Target: a divergent polysaccharide deacetylase family protein from unclassified Gammaproteobacteria; the sequence shown may be a single domain of it.

Target sequence: MAREVLALPPEVTLSILPRLSASRQTAEAASRLGHEVMLHQPMDSVTHRALGPGGLTLDHTRVDLEAVLAANLRSVPHAVGVNNHMGSLLTGEHASMHWLMEALRRHGNLFFVDSRTNPRSVAQRTARTMGIATARRDVFLDNMRDPVRIRESLYQAARLARLKGSAIAIGHPYPETLEVLRRELPRLREQGIELQPVSRVIAYQRSPETWHASSSPLPQVAKSSKP

Starting binder, a 78-residue minibinder and the first template: MIERAYDQEFSEDDDDAYWQPEDDFDYEEDLTPAERELLYEAFDIMVKLYKKKGGPVRAKFRIEVDEDGNESLLMEIL

Backbone model:
Amino acid sequence: MAREVLALPPEVTLSILPRLSASRQTAEAASRLGHEVMLHQPMDSVTHRALGPGGLTLDHTRVDLEAVLAANLRSVPHAVGVNNHMGSLLTGEHASMHWLMEALRRHGNLFFVDSRTNPRSVAQRTARTMGIATARRDVFLDNMRDPVRIRESLYQAARLARLKGSAIAIGHPYPETLEVLRRELPRLREQGIELQPVSRVIAYQRSPETWHASSSPLPQVAKSSKP
Amino acid sequence: MIERAYDQEFSEDDDDAYWQPEDDFDYEEDLTPAERELLYEAFDIMVKLYKKKGGPVRAKFRIEVDEDGNESLLMEIL
């Protein structure tokens, strides 16, 4: 785990791959530094790329999926949500997604973020139908490891947040991505973009008419990122 | 808002296998059924190209509507 990722603002949620040599230690360090922690769950892709440890596949039964997820969560302590790593095949499967959401409920009502690696994904819809708190990825920052393109994608996420009230961007711990984030996140804050952990974004999306930017308990602050 | 945690061990970069729209609209929630089918077609083309190349493929796409209301998918492989 690069120290540079942990040095990002604590409002940046960190999603951690399971069952790697540094997974537990990274999750514990992230939590101590105030980051929200998620499990980055490997799932089968349509191109059948290698999943690494803890991957979920079409061959898994309900019991297999539950057991794999449980082991993965043990390796990423403090996780309060899950998003898919790859998953272009598995997130299109109603049975697998149903079993996943059952397991998330059982493990403390974990939320789910659909990474949208397949436009046919049923993961967010399944989560929503089953009462699992959920959102989806709006922008990938670093499909190209070019600082200029990463910056353009980051500002695309900012524009979407202004237009729609919120946006979720996913990026990798590439040196190019981290440099852009380090340089540009303070500037976005100066422009009135509010950085929020994923759980807060999900809460906003569920009840935007009751969102409160302060300690006020009353309804009706349309979340706004306006400067 | 940040993706998978750092990991000094190699991890697969499968994020190259999917798209984001070139423009700023929320294409999933704002798409008509016809536009959604074109997005599915774009994805299927990308999968075929990935398998043919043996690795990540990048493209731009957009949906254009002619004056008769016909929608078409335009893709540019990068």
């Amino acid at each position: 785990m690069a120290r540079e990722v942990l040095a990002l603002p604590p409002e940046v949620t960190l999603s951690i791959l399971p069952r790697l040599s540094a997974s537990r230690q990274t999750a514990e360090a992230a939590s101590r530094l105030g980051h929200e922690v998620m499990l980055h769950q490997p799932m089968d892709s349509v191109t059948h790329r290698a999943l690494g440890p803890g991957g979920l596949t079409l061959d898994h039964t309900r019991v297999d999926l539950e057991a794999v997820l449980a082991a993965n969560l043990r390796s990423v302590p403090h996780a309060v949500g899950v998003n898919n790593h790859m998953g272009s095949l598995l997130t299109g499967e109603h049975a697998s997604m149903h079993w996943l959401m059952e397991a998330l409920r059982r493990h403390g009502n974990l939320f789910f973020v659909d990474s949208r690696t397949n436009p046919r994904s049923v993961a967010q819809r399944t989560a929503r139908t089953m009462g699992i708190a959920t959102a989806r990825r709006d922008v990938f920052l670093d499909n190209m490891r070019d600082p200029v393109r990463i910056r353009e994608s980051l500002y695309q996420a900012a524009r979407l947040a202004r237009l729609k009230g919120s946006a979720i961007a996913i990026g990798h711990p590439y040196p190019e991505t981290l440099e852009v984030l380090r340089r540009e996140l303070p500037r976005l804050r100066e422009q009135g973009i509010e950085l929020q952990p994923v759980s807060r974004v999900i809460a906003y999306q569920r009840s935007p008419e009751t969102w409160h930017a302060s300690s006020s308990p009353l309804p009706q602050v349309a979340k706004s990122s306006k400067p | 808002m940040i993706e998978r945690a750092y990991d000094q061990e190699f991890s697969e970069d499968d994020d190259d296998a999917y798209w984001q729209p070139e423009d700023d609209f929320d294409y999933e929630e704002d798409l008509t059924p016809a536009e959604r089918e074109l997005l599915y077609e774009a994805f299927d083309i990308m999968v075929k190209l990935y398998k043919k190349k043996g690795g990540p493929v990048r493209a731009k796409f957009r949906i254009e509507v002619d004056e008769d209301g016909n929608e078409s998918l335009l893709m540019e492989i990068l």

All structures here, and the direction of every change in binding, were computed and have not been confirmed by measurement.

## Trial 1: positions 3 and 16

The edits were glutamate 3 to leucine, in the binder's first strand, and aspartate 16 to tyrosine, in a loop. Neither old residue had a steady contact with the target. The pair underperformed the template by a wide margin in silico, and the template was kept. The model gave no trustworthy placement for the variant. Both edits removed a negative charge, but the contacts do not explain the size of the drop.

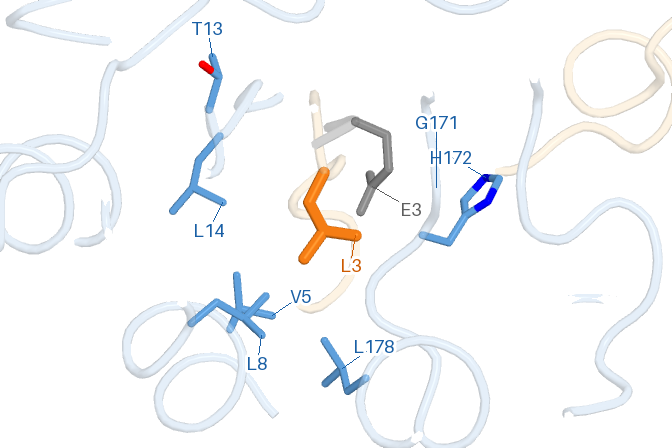
Close-up of glutamate 3 to leucine, with the old side chain gray, the new one orange and target residues, including Leu14, Gly171 and His172, blue. In every panel, a dashed line is a polar contact in that particular model; the text counts only contacts that most of the models share.

## Trial 2: positions 6 and 51

The edits were tyrosine 6 to isoleucine, in a loop, and lysine 51 to histidine, on the second helix. Tyr6 had no steady target contact; Lys51 lay against the target's Thr47. The variant fell far short of the template in silico and was dropped. Its binding pose could not be predicted with confidence. Histidine is shorter than lysine and mostly uncharged at neutral pH, which may have weakened the contact at Thr47, though the two edits cannot be separated.

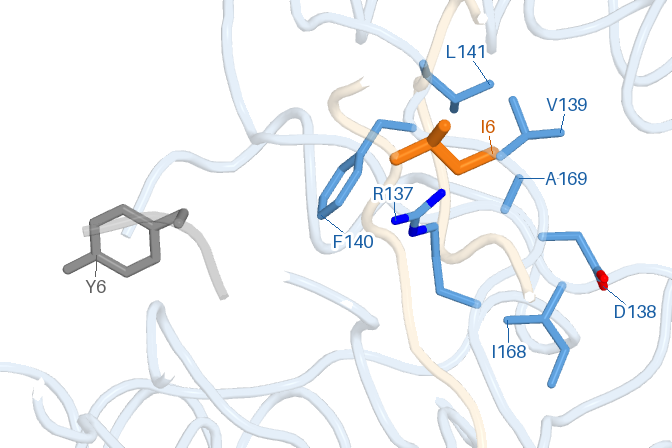
Tyrosine 6 to isoleucine, the variant laid onto the earlier design's pose, with target residues including Val139, Phe140 and Ala169.

## Trial 3: positions 2 and 18

The edits were isoleucine 2 to valine, in the first strand, and tyrosine 18 to leucine, in the second. Ile2 had no steady target contact, whereas Tyr18 packed against the target's Thr117, Arg137 and Phe140. In silico the pair underperformed heavily, leaving the template unchanged. No reliable interface was modelled. Leucine can still pack but cannot hydrogen-bond through its side chain; whether that mattered here is unresolved.

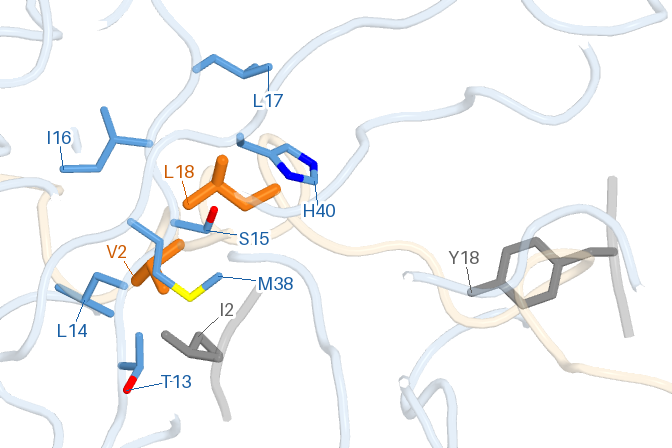
Isoleucine 2 to valine and tyrosine 18 to leucine, the variant laid onto the earlier design's pose, near target residues Leu14, Ser15 and Met38.

## Trial 4: positions 20 and 43

The edits were glutamine 20 to asparagine, in the second strand, and phenylalanine 43 to histidine, on the second helix. Gln20 packed on the target's Val139, and its side chain hydrogen-bonded to the backbone of Phe140 and to Ser153. Phe43 packed on Asn118 and Pro119. The variant was far behind the template in silico and was not carried forward. Its placement was too uncertain to read contacts from. Histidine is more polar than phenylalanine, so poorer packing on Pro119 is a plausible contributor, but the asparagine could also have played a part.

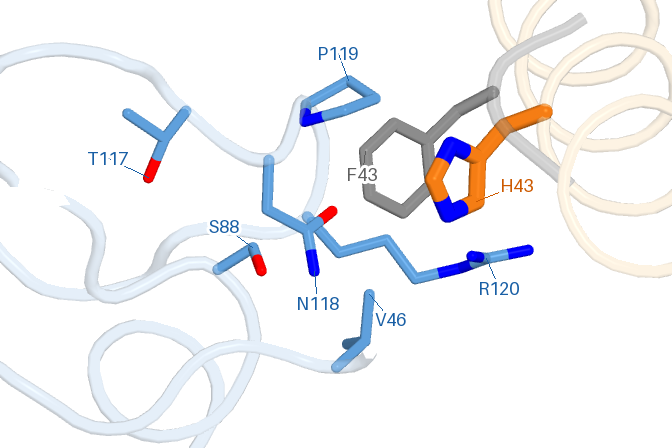
Phenylalanine 43 to histidine, the variant laid onto the earlier design's pose, with target residues including Asn118, Pro119 and Arg120.

## Trial 5: positions 18 and 23

The edits were tyrosine 18 to phenylalanine and aspartate 23 to glutamate. Tyr18 packed on the target's Thr117, Arg137 and Phe140; Asp23, in a loop, used its backbone to hydrogen-bond with Gln156. In silico the variant performed about level with the template, which was retained. The pose shifted, leaving Phe18 with only a slight touch on Asn143 and Glu23 with a similarly faint one on Gln156. Both edits were conservative, one keeping the ring and the other the charge, which may be why so little changed overall.

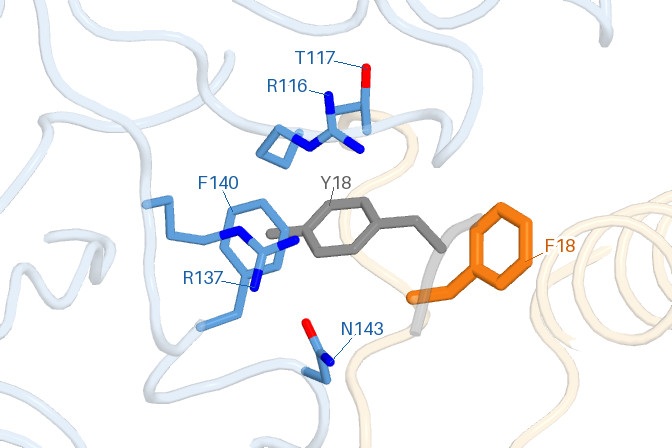
Tyrosine 18 to phenylalanine, with target residues including Thr117, Arg137, Phe140 and Asn143.

## Trial 6: positions 3 and 4

The edits were glutamate 3 to tryptophan and arginine 4 to serine, neighbors in the first strand. Neither old side chain had a steady target contact. The result was a steep underperformance in silico, and the template stood. No dependable pose emerged. The pair replaced two charged residues, one with a bulky aromatic and one with a small polar group, but the contacts offer no explanation.

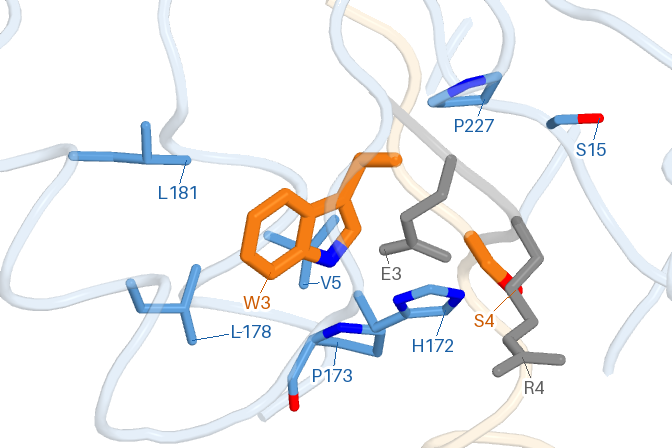
Glutamate 3 to tryptophan and arginine 4 to serine, with target residues including Ser15, His172 and Pro173.

## Trial 7: positions 50 and 51

The edits were tyrosine 50 to histidine and lysine 51 to arginine, side by side on the second helix. Both old residues packed on the target's Thr47. This variant, too, underperformed the template by a large amount in silico and was set aside. The model could not place it convincingly. Lysine to arginine preserves the positive charge, whereas histidine gives up tyrosine's larger ring and hydroxyl, so the histidine seems the likelier problem, though this pair does not prove it.

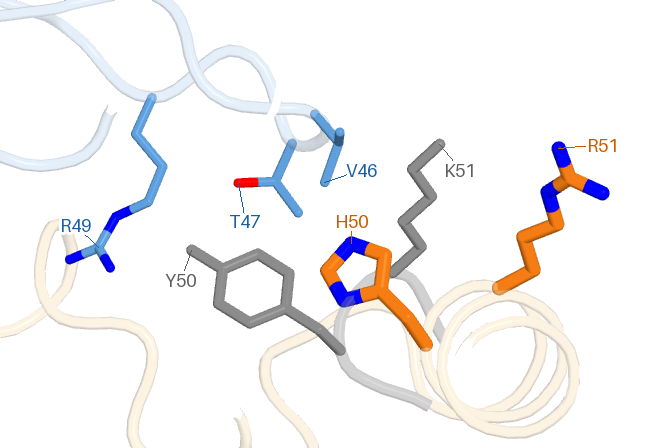
Tyrosine 50 to histidine and lysine 51 to arginine, the variant laid onto the earlier design's pose, with target residues Val46, Thr47 and Arg49.

## Trial 8: positions 1 and 15

The edits were methionine 1 to tryptophan, at the start of the first strand, and aspartate 15 to glutamine, in a loop. Met1 had no steady target contact; Asp15 grazed Arg49, Phe140 and His172. In silico the variant trailed the template by a wide gap, so neither edit was kept. The modelled interface was unreliable. Glutamine lacks aspartate's negative charge, a possible cost beside the target's Arg49, but the tryptophan's share is unknown.

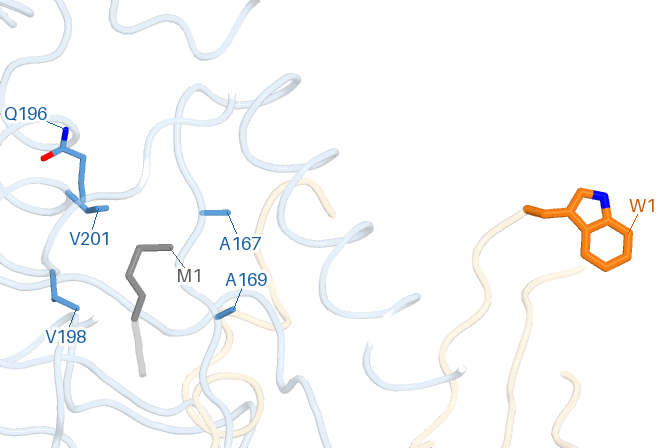
Methionine 1 to tryptophan, the variant laid onto the earlier design's pose, with target residues including Ala169, Val198 and Val201.

## Trial 9: positions 6 and 30

The edits were tyrosine 6 to histidine and aspartate 30 to asparagine, both in loops. Tyr6 made no steady target contact, while Asp30 formed a salt bridge with the target's Lys164. The pair underperformed severely in silico, and the template remained in place. No confident interface was predicted. Asparagine is neutral and cannot maintain that salt bridge, which probably contributed, alongside any effect of histidine 6.

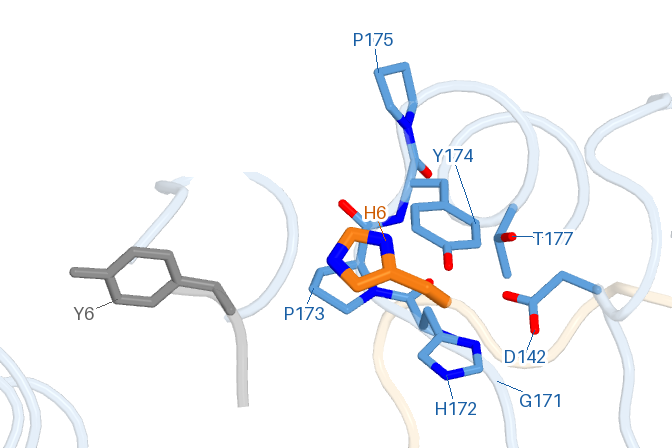
Tyrosine 6 to histidine, the variant laid onto the earlier design's pose, with target residues including His172, Pro173 and Tyr174.

## Trial 10: positions 7 and 39

The edits were aspartate 7 to serine, in a loop, and leucine 39 to tryptophan, on the second helix. Asp7 had no steady target contact; Leu39 packed on Pro119. The variant lost to the template by a wide margin in silico and was discarded. Again, its pose could not be trusted. Tryptophan is much larger than leucine and may have crowded the contact with Pro119, but the serine edit cannot be excluded.

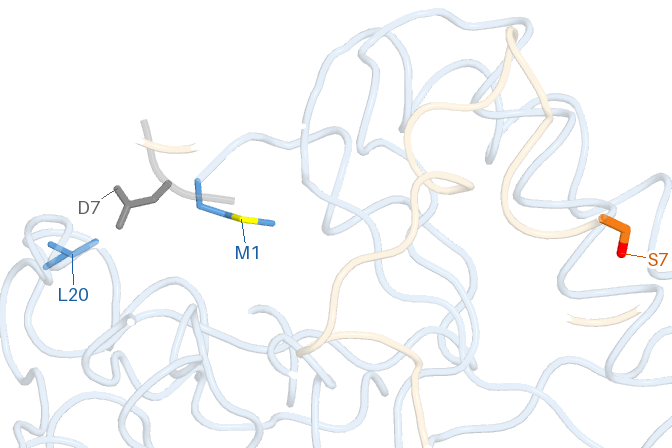
Aspartate 7 to serine, the variant laid onto the earlier design's pose, with target residues Met1 and Leu20.

## Trial 11: positions 18 and 24

The edits were tyrosine 18 to threonine and aspartate 24 to glycine. Tyr18 packed on the target's Thr117, Arg137 and Phe140; Asp24, in a loop, formed a salt bridge with Arg159. The pair outperformed the template in silico, and both edits were carried forward. Thr18 packed on Phe140 and Asn143 and hydrogen-bonded to Asn143. Gly24 made no steady contact, while the binder's Glu29 gained a salt bridge with Arg136. The small, polar threonine appears to suit Asn143, although the gain belongs to the pair.

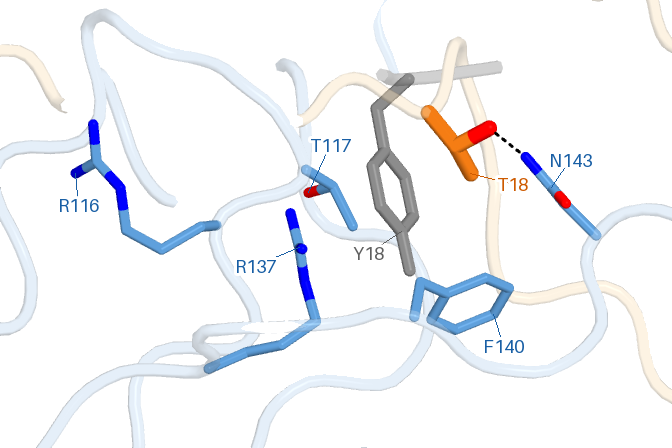
Tyrosine 18 to threonine, with target residues including Arg137, Phe140 and Asn143.

## Trial 12: positions 20 and 21

The edits were glutamine 20 to asparagine and proline 21 to alanine, adjacent in the second strand. In the new template, Gln20 packed on the target's Val139 and its side chain hydrogen-bonded to the backbone of Phe140 and to Gln156. Pro21 hydrogen-bonded to Gln156 through its backbone. The variant outperformed the template in silico, so both edits were kept. Asn20 retained the Val139 and Phe140 contacts but not the bond to Gln156; Ala21 kept its backbone bond. The pose shifted: Asp7 gained a salt bridge with Arg149, while Glu28 and Glu29 lost theirs with Arg116 and Arg136. Asparagine still offers an amide, which may be enough at this site.

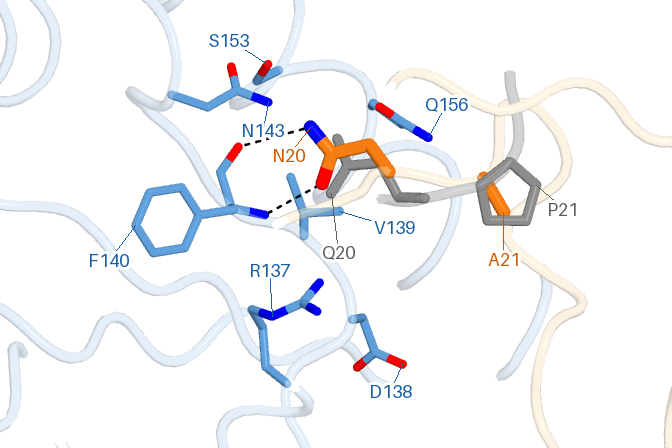
Glutamine 20 to asparagine and proline 21 to alanine, with target residues including Val139, Phe140 and Gln156.

## Trial 13: positions 11 and 38

The edits were serine 11 to valine, on the first helix, and leucine 38 to alanine, on the second. Ser11 hydrogen-bonded to the target's Arg49 through its backbone; Leu38 had no steady target contact. The variant underperformed the template in silico, and neither edit was kept. Val11 and Ala38 had no steady contacts. The pose moved, with Met1 gaining contacts at Thr13, Met38 and Asn83 while Asp7, Glu9 and Phe10 lost theirs at Arg149, Asn143 and Thr47. Losing the Asp7 salt bridge may have outweighed the gains.

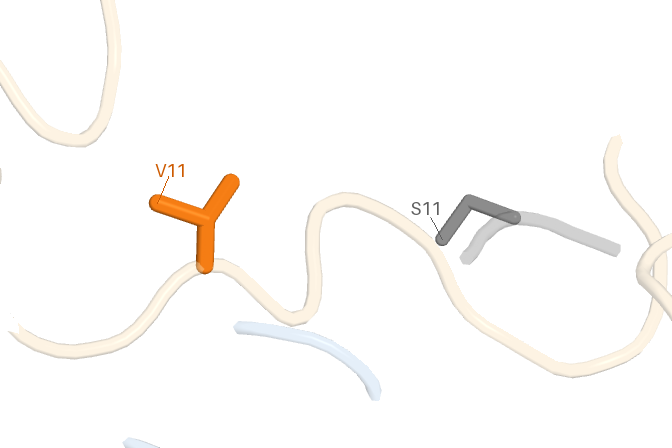
Serine 11 to valine, the old binder laid onto the new pose, with no target residue close enough to be drawn.

## Trial 14: positions 19 and 26

The edits were tryptophan 19 to glutamine, in the second strand, and aspartate 26 to glutamine, in a loop. Trp19 packed across the target's Arg116, Thr117, Asn118 and Pro119, with a backbone hydrogen bond to Arg137. Asp26 formed a salt bridge with Arg136. In silico the pair underperformed drastically, and the template was untouched. No credible pose was modelled. The edits removed a large aromatic surface and a negative charge, a likely double loss.

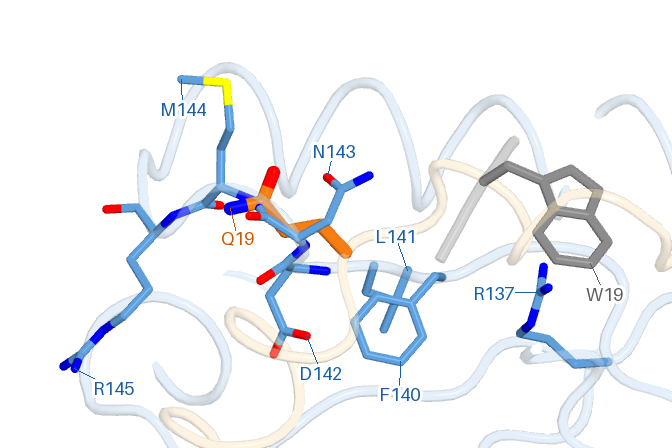
Tryptophan 19 to glutamine, the variant laid onto the earlier design's pose, with target residues including Arg137, Phe140 and Asn143.

## Trial 15: positions 17 and 51

The edits were alanine 17 to valine, in the second strand, and lysine 51 to arginine, on the second helix. Ala17 lightly touched the target's Arg116 and Thr117; Lys51 packed on Thr47. Together they outperformed the template in silico and were adopted. Val17 still only brushed Thr117, while Arg51's side chain hydrogen-bonded to the backbone of Val46. The pose shifted, and Met1 packed on Met38 and Asn83 and paired with Ala169 through its backbone. Contacts by Asp7, Glu9 and Phe10 were lost. Arginine's extra hydrogen-bonding capacity may have helped, but valine's share is not isolated.

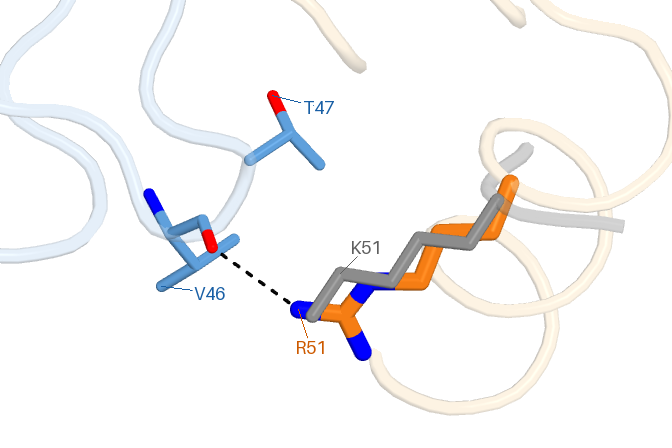
Lysine 51 to arginine, with target residues Val46 and Thr47.

## Trial 16: positions 12 and 71

The edits were glutamate 12 to leucine, on the first helix, and glutamate 71 to alanine, in the fourth strand. Glu12 hydrogen-bonded to the target's Arg49 through its backbone; Glu71 had no steady target contact. The variant fell well below the template in silico and was rejected. Leu12 packed on Thr47 and Ala71 touched nothing steadily. Asp14 gained a salt bridge with Arg49, but Met1 lost its contacts with Met38, Asn83 and Ala169. Removing a negative charge near Arg49 may have hurt, despite the new salt bridge.

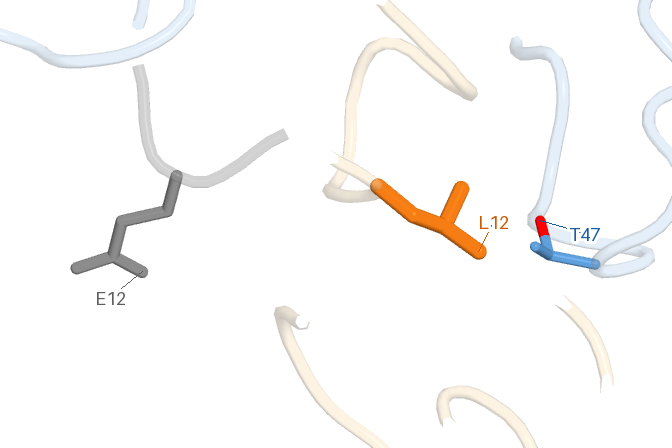
Glutamate 12 to leucine, the old binder laid onto the new pose, with target residue Thr47.

## Trial 17: positions 22 and 75

The edits were glutamate 22 to threonine, in a loop, and methionine 75 to tyrosine, in the fourth strand. Glu22 barely reached the target's Gln156, and Met75 had no steady contact. The variant underperformed the template in silico, so the template stayed. Neither new residue touched the target steadily. Met1 again lost its contacts with Met38, Asn83 and Ala169, while Asp16 gained some at Met86 and Gly87. That trade may explain the result, though neither edit accounts for it directly.

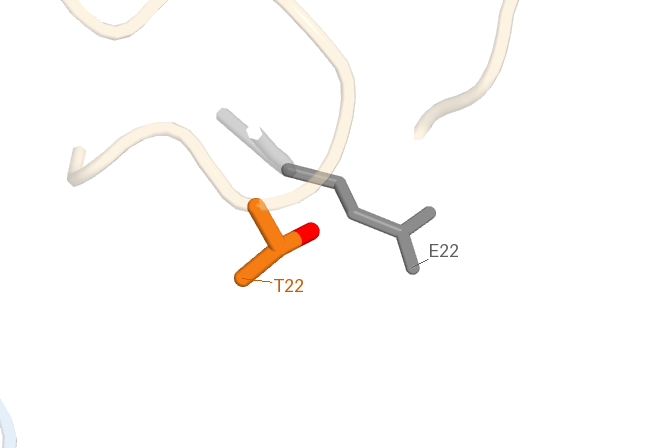
Glutamate 22 to threonine, the old binder laid onto the new pose, with no target residue close enough to be drawn.

## Overall best

The best design was the one from trial 15, carrying Val17, Thr18, Asn20, Ala21, Gly24 and Arg51. It outperformed the starting binder by a wide margin in silico.

Final binder sequence: MIERAYDQEFSEDDDDVTWNAEDGFDYEEDLTPAERELLYEAFDIMVKLYRKKGGPVRAKFRIEVDEDGNESLLMEIL

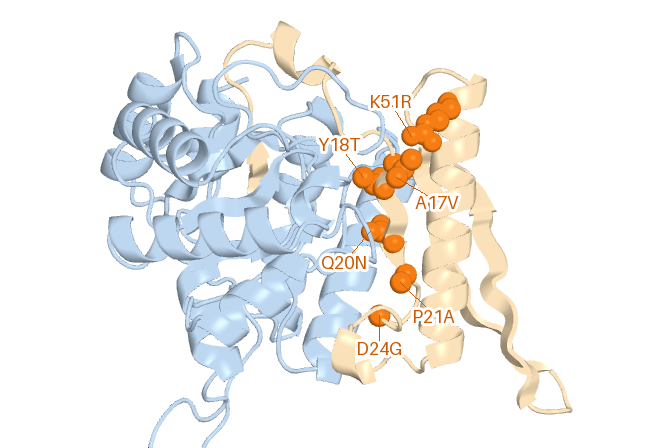
The whole final complex, target pale blue and binder pale orange, with the side chains that differ from the start as orange spheres.

## What this target wants from a binder

The predictions favor a first strand that pairs with the target through its backbone. In the final model, Met1 to Arg4 line up with Thr13, Ser15, Ala169 and Gly171, and Glu3 also reaches His40. Both pairs that replaced Glu3 fared far worse, so keeping it is the safer choice, though neither trial isolated it.

In the second strand, they favor a large aromatic at 19, facing Arg116 to Pro119, and small polar side chains at 18 and 20. Thr18 can bond with Asn143 and Asn20 with the backbone of Phe140. Context matters: asparagine 20 failed alongside histidine 43, then succeeded alongside alanine 21.

The target's Arg136, Arg159 and Lys164 call for acidic loop residues, supplied by Asp26, Asp23 and Asp30. Neutral replacements at 26 and 30 came in pairs that fell far behind. Not every acid is essential, since Asp24 was lost in a winning pair.

On the second helix, the predictions favor nonpolar or aromatic residues at 39, 40 and 43 against Pro119, an acid at 44 for Arg120, tyrosine at 50 and arginine at 51. Arginine 51 failed beside histidine 50 but succeeded with Tyr50 intact, which points, tentatively, to keeping the tyrosine.

What to avoid, on this evidence, is stripping charge from the acidic loops, swapping the aromatics at 19 and 43 for polar groups, and assuming that residues without contacts are free to change. Several such edits accompanied large predicted losses that the contacts could not explain.